The starting design was a helical minibinder of 92 residues, modelled against geranylgeranylglyceryl phosphate synthase. All the structures and binding effects described here were computed, not measured.

Target sequence: MGAVEARLRSELKKRKTLLFALIDSEVSDTKSAQDLARGAEKAGASAILVGGSSTGDQAETSRIVGDIKEATTIPVILFPGNVTGVAPGADAILFSSLMNSENPYFITQAQALGAPSVLKFGLEALPTAYLVIGEGTSVWFVGAARGIPLGKPRIAAAYSLAARFLGMRFVYLEAGSGAESPVKPEMIRAVREAFDGFLIVGGGIRDEEAARRASEAGADAIVIGTMLEGGGSLDKLSRIAGAIGGT

Starting design: HDDLDDFFDRFERRFFDDDDDGNGDFNFPQYYQFMLRLVDRFGDRIIEGGRMTKEELKEFVQKLMEAAQEGFQDGDPEAIREQLQELRDIFR

Here is the predicted structure of the unmutated complex.
């Protein structure tokens, strides 16, 4: 267990559920990335996730990470959809396998290709089972996911139990960017019962009530995008952090 | 909604920069992220417009991603350029 994982687990002793703020790495303005990161920390986020970039190379991604780290004191964690998308300077990486993909590239091959860089850059690897829930989101299309039906919590639990037996310490339940609804509490509960590690839930969580339901069902962290989807995003982050942080 | 041609042009300028002295590697992670954004922003137009079902679009995207993996492994940027032109025509 590395320092980032230990810090996150220590934070869970103080808060029922952690907030992870996702920053889009395609934000080209250094000041905007820093303002988002600073605001997310002030709102109560326990970590910044940095997503992949379609227009930035490794050096540009490393620069954005560095700018974010200068603006915050909480961990900065890479969250690339393809784990070969690694850059130096972050504190950790969600080193994920898309376990329910039909394309073995996303299950193990990208991981084998990316692992030497993770080691070379000294990133703490957070071993993560990434599970796509539902259908029709971009990750479902592009990752070739065999989406777990929203009404089939036992399938998600089975994948999570397999992840536990394979030694993964994190599960990420992904409803997908733009999903109409988040992962249902019944599914989160089923996974919590089967998986004794760190449970992350993301996608489609748009307000305090949805976040609270995920927290009450057993999520250890929820992921909220900080992107420019309308005014008051930081106020929403603060309300969500307040709703899920009590014990 | 952003202009589709601008979306492709922004990616292609950075991905195929002939004068790029720094990155050396045009790589699959950037292409992967581009495809996520393309489908996220424009995929509903294809499905709701009746051009493809959701399942047909998924199969189409899967075939392109598999071909891109080979093109990146073989170091064949022309194959990627051809895919981008095909994508632009389909999503237009």
């Amino acid at each position: 267990m590395g320092a980032v994982e230990a810090r996150l687990r220590s934070e869970l002793k103080k808060r029922k559920t952690l907030l992870f703020a996702l920053i889009d790495s395609e934000v080209s303005d250094t000041k905007s990335a820093q303002d988002l990161a600073r605001g997310a920390e002030k709102a109560g986020a326990s970590a910044i996730l940095v997503g992949g970039s379609s227009t930035g190379d490794q050096a540009e991604t490393s620069r954005i990470v560095g700018d974010i780290k200068e603006a915050t004191t909480i961990p900065v964690i890479l969250f690339p959809g393809n784990v070969t998308g690694v850059a130096p300077g972050a504190d950790a990486i969600l080193f994920s396998s898309l376990m329910n993909s039909e394309n073995p590239y996303f299950i193990t091959q990208a991981q084998a290709l990316g692992a030497p860089s993770v080691l070379k850059f000294g990133l703490e690897a957070l071993p993560t089972a990434y599970l796509v829930i539902g259908e029709g989101t971009s990750v479902w299309f592009v990752g070739a996911a065999r989406g777990i039906p929203l009404g089939k919590p036992r399938i998600a639990a089975a994948y999570s139990l397999a992840a536990r037996f394979l030694g993964m310490r994190f599960v990420y339940l992904e409803a997908g960017s733009g999903a109409e609804s988040p992962v249902k509490p019944e599914m989160i509960r089923a996974v919590r019962e089967a998986f004794d590690g760190f449970l992350i839930v993301g996608g489609g969580i748009r307000d305090e009530e949805a976040a609270r339901r995920a927290s009450e069902a057993g999520a250890d962290a929820i992921v909220i995008g900080t992107m420019l989807e309308g005014g008051g995003s930081l106020d929403k982050l603060s309300r969500i952090a307040g709703a899920i942080g009590g014990t | 909604h952003d202009d589709l041609d601008d979306f492709f042009d922004r990616f292609e300028r950075r991905f195929f920069d002939d004068d790029d002295d720094g990155n050396g590697d045009f790589n699959f992670p950037q292409y992967y992220q581009f495809m996520l954004r393309l489908v996220d922003r424009f995929g509903d137009r294809i499905i709701e417009g009746g051009r493809m079902t959701k399942e047909e679009l998924k199969e189409f995207v899967q075939k392109l991603m598999e071909a891109a993996q080979e093109g990146f492994q073989d170091g064949d940027p022309e194959a990627i350029r051809e895919q981008l032109q095909e994508l632009r025509d389909i999503f237009r």

The binder's first helix reached a target loop rich in glycine and serine: F11 lay against the target's S54, while R14 touched its T55 and formed a salt bridge with its E60. The second helix supplied much of the interface. Binder Q30 and Q33 met the same loop, R37 paired with the target's D24 and E26, and F28 rested on the target's Y105. Binder Y32 sat among the target's G81, N82, F106 and V142.

The target helix running from S138 to V142 offered a largely hydrophobic surface. The binder covered it with M35, L36 and V39 from the second helix and K54, L57, K58, V61 and M65 from the third. Nearby, the binder's K54 and E55 both lay close to the target's E135.

The first design carried R14E + M65E and was predicted to bind far less avidly than the starting design. No reliable bound arrangement emerged. Binder R14 had paired with the target's E60, so a glutamate there would turn attraction into repulsion. Binder M65 had covered the target's V142, a nonpolar partner poorly suited to a carboxylate. Either mutation could have done the damage, and the starting design was kept.

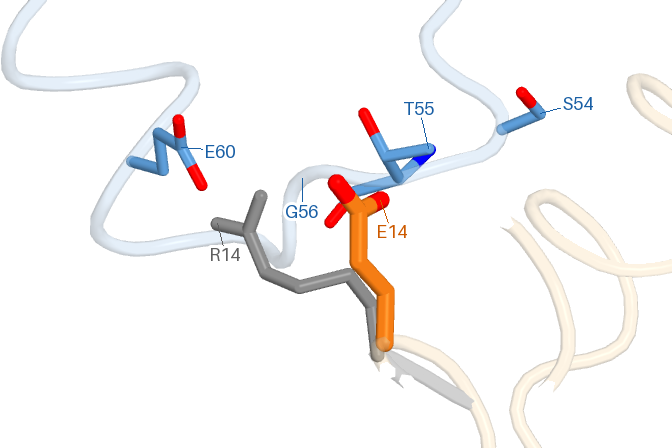
R14E laid onto the earlier design's pose near target S54, T55, G56 and E60, with the old side chain gray, the new one orange and target residues blue. Here and below, any dashes link polar atoms that lie close in one sampled model; only those that persist from model to model count as bonds in the text.

The F26N + Q69R variant's affinity was estimated to be higher than that of the starting design. Binder position 26 made no lasting contact with the target as either residue. At position 69, arginine kept the packing against the target's Y105 but gave up the glutamine's hydrogen bond to N103. Arginine can lie favorably along an aromatic ring, though the contacts did not explain the gain or divide it between the mutations. Both were carried forward, making this the best design so far.

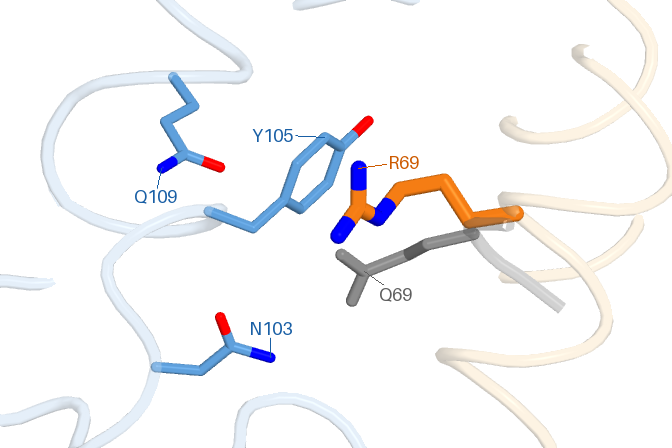
Q69R beside target N103, Y105 and Q109.

The F11K + K58V + V61L variant performed far worse in the predictions than the best design so far, and the model could not place it with confidence. Binder K58 had stretched along the target's W140, F141 and A144 and hydrogen bonded to the backbone of A145. Valine has neither that reach nor a side-chain donor. F11K also removed a ring from the target's S54, and V61L changed the shape presented to its V142. All three were dropped, their separate effects unknown.

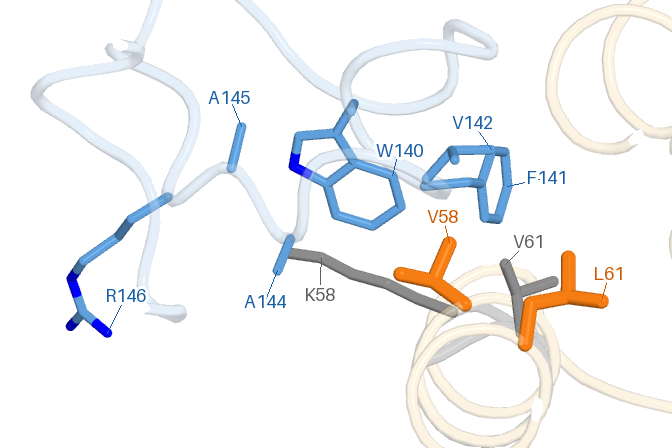
K58V and V61L laid onto the earlier design's pose near target W140, F141, V142, A144 and A145.

With Q33E + D40N, the binder appeared in the calculations to bind much less tightly, and its position on the target became uncertain. Binder Q33 had nestled against the target's G52, S53 and S54, whereas D40 had only grazed its S138 and S177. Glutamate is nearly the shape of glutamine, but a negative charge is costly to bury against a loop without a positive partner. That made Q33E a plausible cause, although it was not tested alone. Neither mutation was kept.

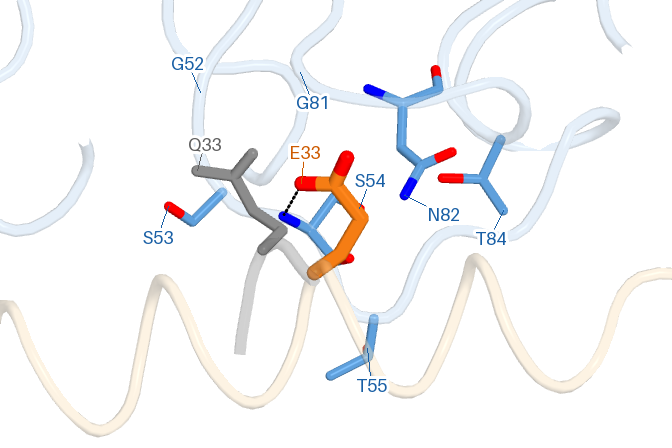
Q33E by target G52, S53, S54 and T55.

Y32L + Q62A was predicted to reduce affinity sharply, again leaving no dependable model of the complex. The ring of binder Y32 had spanned the target's G81, N82, F106 and V142, a space that leucine would probably fill poorly. In the best design so far, binder Q62 touched the target's A144 and hydrogen bonded to the backbone of F141 and V142, bonds that an alanine side chain cannot make. The pair was discarded.

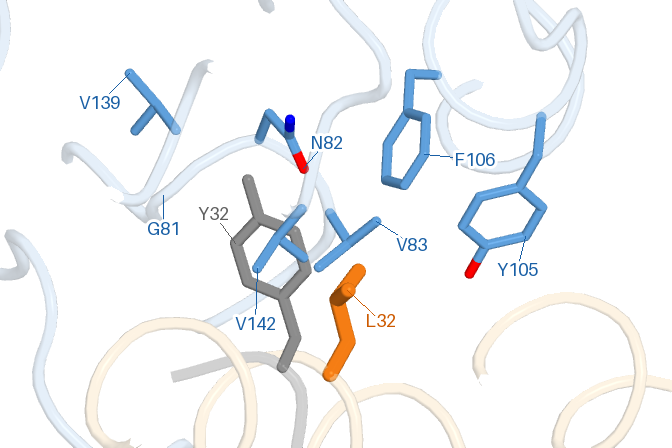
Y32L among target G81, N82, F106 and V142.

The binder with F34T was expected to bind less avidly than the best design so far, and was set aside. Both phenylalanine and threonine merely brushed the target's S54. The losses came elsewhere: binder F11 left the target's S54, and R14 lost its salt bridge with the target's E60. Since both belong to the first helix, F34 may have been holding that helix in place. A residue can matter to an interface while making little contact itself.

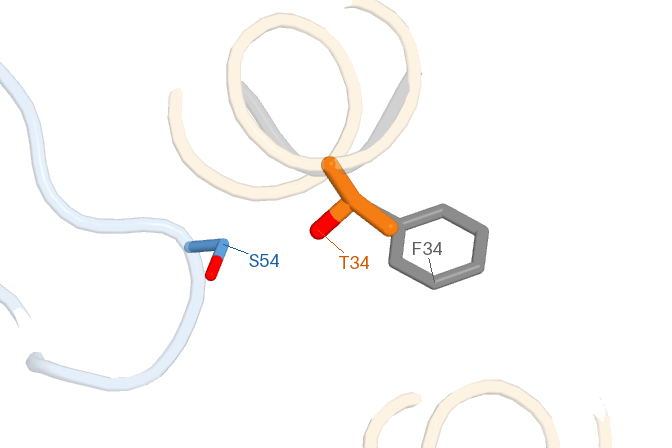
F34T next to target S54.

The F28W variant's affinity was estimated to be close to that of the best design so far. Tryptophan preserved the packing on the target's Y105 and added a hydrogen bond to it. That bond brought no clear benefit, perhaps because polar groups must give up bonds to water in order to pair with each other. F28 was retained.

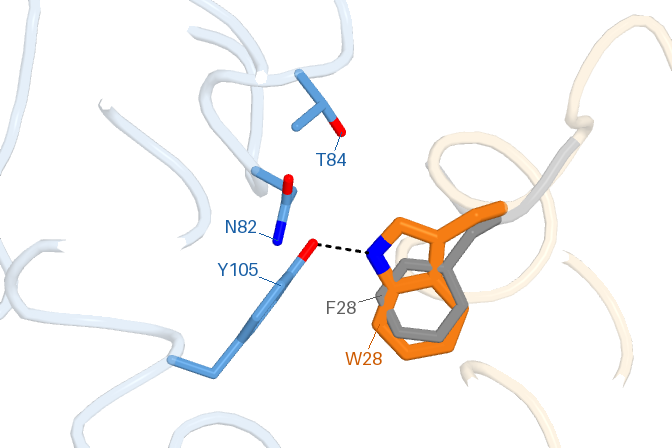
F28W near target N82, T84 and Y105.

Against the target, Q33L + F34K fared far worse in the predictions than the best design so far and yielded no trustworthy binding pose. Leucine put a purely nonpolar side chain where binder Q33 had met the target's polar G52 to S54 stretch. Lysine removed the F34 ring, whose replacement had already proved costly, so the result could not be pinned on position 33. Both were dropped.

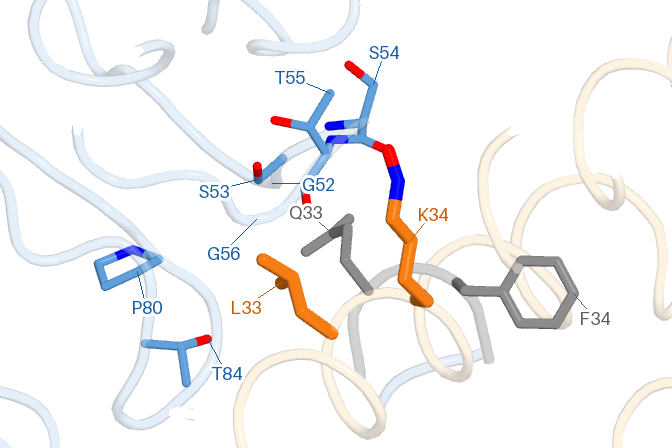
Q33L and F34K along target G52, S53, S54, T55 and G56.

With F34N alone, the binder was predicted to bind much less tightly, and no convincing complex was found. Losing the slight contact with the target's S54 seemed too little to account for this. More likely, a small polar residue that is poor at forming helices could not supply the structural support that phenylalanine had. F34 stayed.

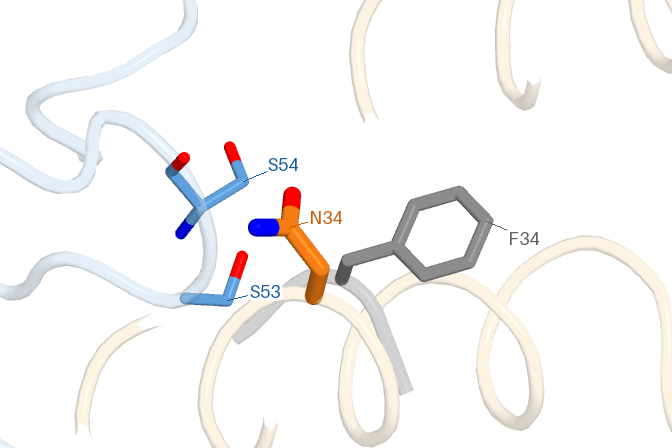
F34N beside target S53 and S54.

F34A was computed to be an affinity-reducing mutation, though a milder one than F34N. Alanine still skimmed the target's S54. Binder D40 gained a hydrogen bond to the target's S138, and V61 gained contact with its F141, but R37 lost a hydrogen bond to the backbone of its G52. As with threonine, binder F11 left the target's S54 and the R14 salt bridge disappeared. Alanine favors helices, so the missing bulk was the likelier problem. It was not adopted.

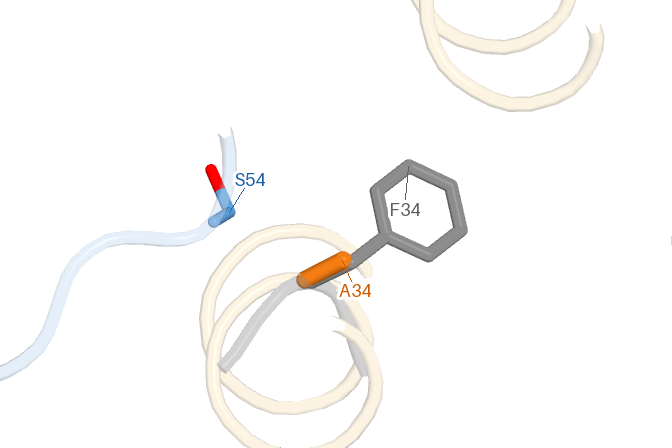
F34A next to target S54.

The binder with V61I should, by the prediction, have bound about as avidly as the best design so far. Isoleucine kept valine's contact with the target's V142 and also reached F141. The site apparently had room for another carbon without rewarding it, and V61 was retained.

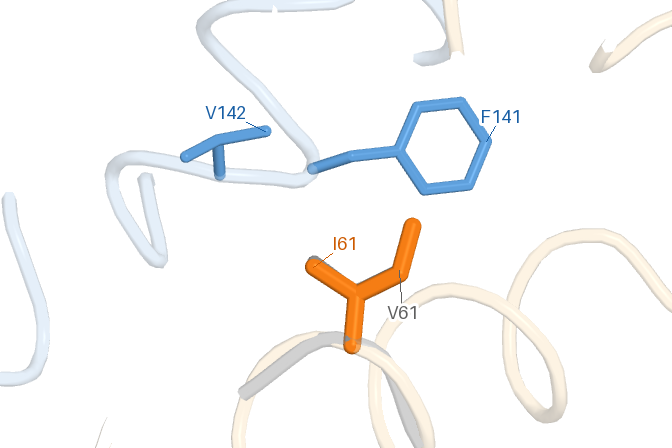
V61I against target F141 and V142.

The P29A variant's affinity was estimated to be higher than that of the best design so far. Binder P29 had pressed on the target's T84 and G85, while alanine only lightly touched these and N82. Around it, binder D25 gained packing and a backbone hydrogen bond with the target's T84, and F28 reached its N82, although Q30 lost a hydrogen bond to the backbone of its G56. Removing the rigid proline ring may have let this end of the second helix settle more comfortably. P29A was carried forward into the new best design so far.

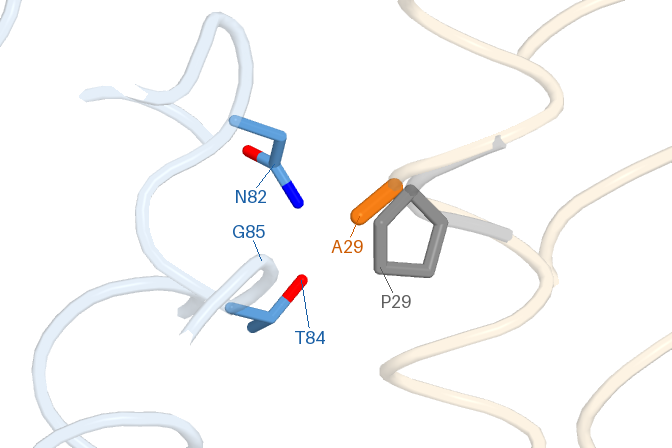
P29A facing target N82, T84 and G85.

The D19K + Q33N variant performed on par with the best design so far in the calculations. Binder K19, in a loop, came just within reach of the target's D57, where D19 had had no consistent partner. Binder N33 kept the packing on the target's G52, S53 and S54 and added a hydrogen bond to the S53 backbone. Meanwhile, binder R14 and Q30 lost their hydrogen bonds to the backbone of the target's T55 and S54, respectively. A shorter neutral amide thus seemed acceptable at position 33, but neither mutation was kept.

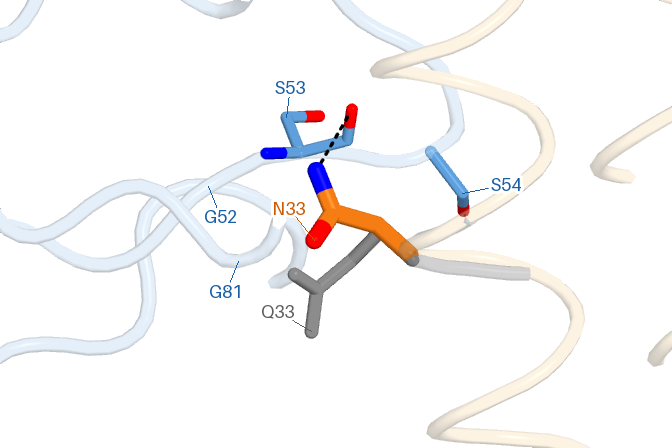
Q33N against target G52, S53 and S54.

With R14K, the binder appeared in the model to bind about as tightly as before. Lysine stayed against the target's T55 but lacked the arginine's hydrogen bond to that residue's backbone. The bond was apparently dispensable when a long, positive side chain remained. R14 was left in place.

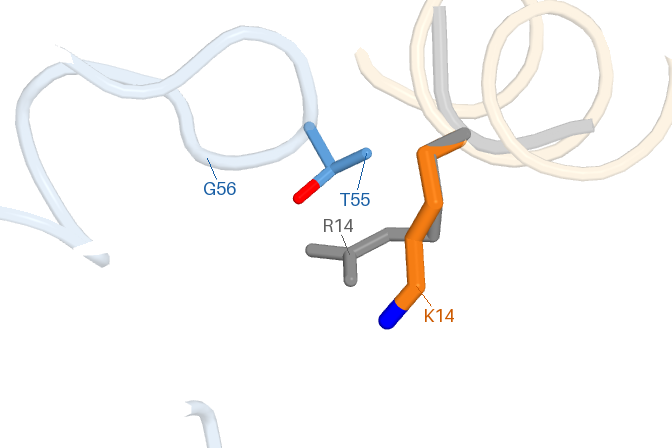
R14K beside target T55 and G56.

G43K + K54P + E55Y was predicted to enhance affinity. Binder G43 had made no stable contact, whereas K43 lay on the target's F141 and hydrogen bonded to the backbone of G136. Binder P54 kept contact with the target's W140 but gave up the lysine's packing on F141 and its salt bridge with E135. At binder position 55, a negative charge close to the target's E135 gave way to a tyrosine that hydrogen bonded to it and packed on W140. Relieving repulsion and covering aromatic surface could both have helped, but no mutation was isolated. All three entered the best design so far.

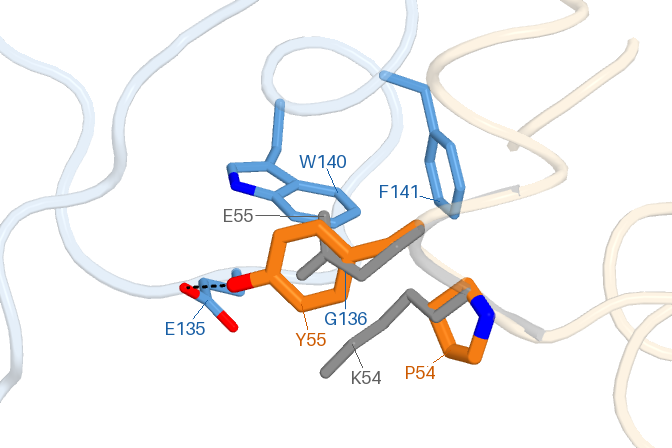
K54P and E55Y near target E135, G136, W140 and F141.

The binder with K58Q + R69Y was expected to bind far less avidly than the best design so far. Binder Q58 still packed on the target's W140 and F141 and hydrogen bonded to the backbone of W140 and A145. However, it lost the contact with A144 and the salt bridge that K58 by then made with the target's E102. Binder Y69 rested on the target's Y105 as arginine had. Elsewhere, binder A29 gained packing on the target's N82, and Q30 lost its backbone bond to the target's S54. The lost salt bridge was a reasonable suspect, but both mutations removed a positive charge, and both were rejected.

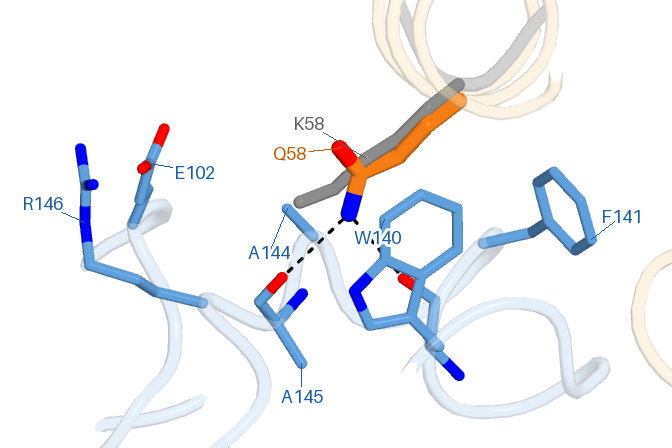
K58Q among target E102, W140, F141, A144 and A145.

The affinity of R37K + V61I + Q73A was estimated to be similar to that of the best design so far. Binder K37 preserved the salt bridges with the target's D24 and E26, suggesting that either basic residue could serve there. Binder I61 touched the target's V142 just as valine had, and position 73 stayed out of regular contact. None was carried forward.

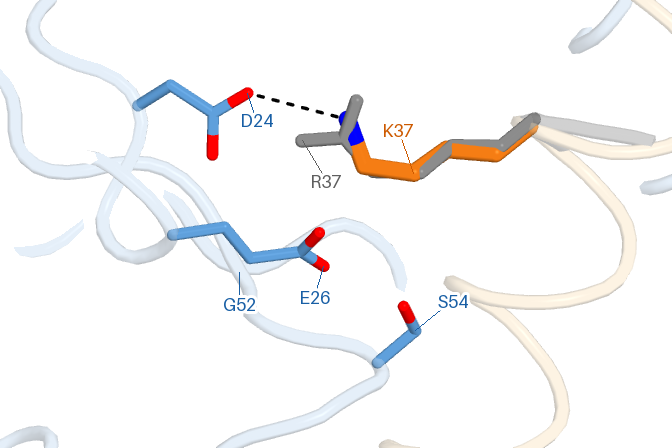
R37K near target D24, E26, G52 and S54.

The K43A + P54L + Y55F variant performed far worse in the predictions than the best design so far. Binder A43 lost the lysine's contacts with the target's G136 and F141. Binder F55 still packed on the target's W140 but had no hydroxyl to bond with E135. Binder L54 stayed on W140 and, like V61, gained contact with the target's F141, while Q30 lost its bond to the backbone of the target's S54. Extra nonpolar packing apparently did not make up for the lost interactions, though the blame could not be divided. The mutations were dropped.

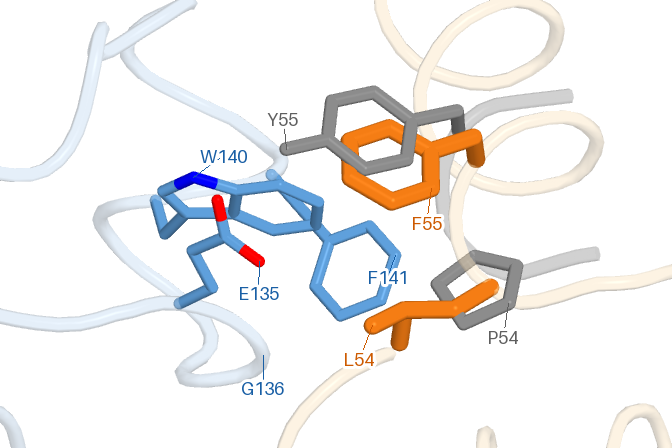
P54L and Y55F near target E135, G136, W140 and F141.

The best design overall therefore carried F26N + P29A + G43K + K54P + E55Y + Q69R. It was predicted to bind far better than the starting design, with a confidently modelled interface that also included a salt bridge between binder R10 and the target's E26.

Final design: HDDLDDFFDRFERRFFDDDDDGNGDNNFAQYYQFMLRLVDRFKDRIIEGGRMTPYELKEFVQKLMEAAREGFQDGDPEAIREQLQELRDIFR

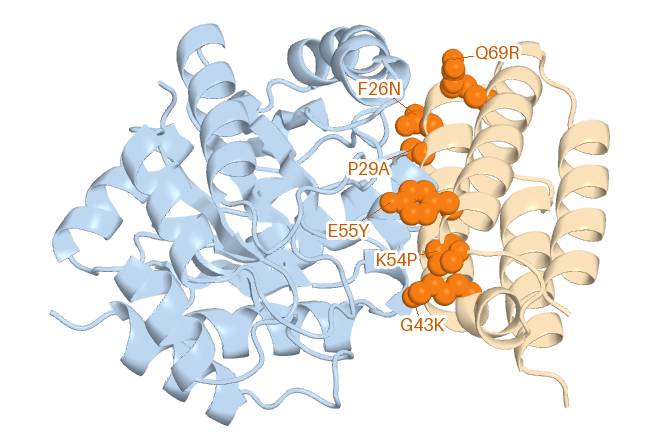
The whole final complex, with the target pale blue, the binder pale orange and the side chains that differ from the start shown as orange spheres.

The predictions favored a binder that covered the target's S138 to V142 helix with nonpolar side chains, here M35, L36, V39, L57, V61 and M65, with Y32 beside them and an aromatic residue at position 28 against the target's Y105. Around that core, they favored side chains that could both pack and make polar bonds: binder K43 at the target's G136, Y55 at E135, K58 at E102 and A145, and Q62 at the backbone of F141 and V142. Arginine or lysine suited binder positions 14 and 37, and a neutral amide suited position 33 against the target's G52 to S54 loop. Alanine was preferred to proline at 29, and phenylalanine to every replacement tried at 34.

The predictions argued against shrinking F34 and, less firmly because those mutations came in groups, against placing acidic residues at binder positions 14, 33, 55 or 65, trimming Y32 or Q62, replacing K58, or stripping the polar groups from positions 43 and 55. An extra contact alone, as with F28W or V61I, was not enough to raise predicted affinity.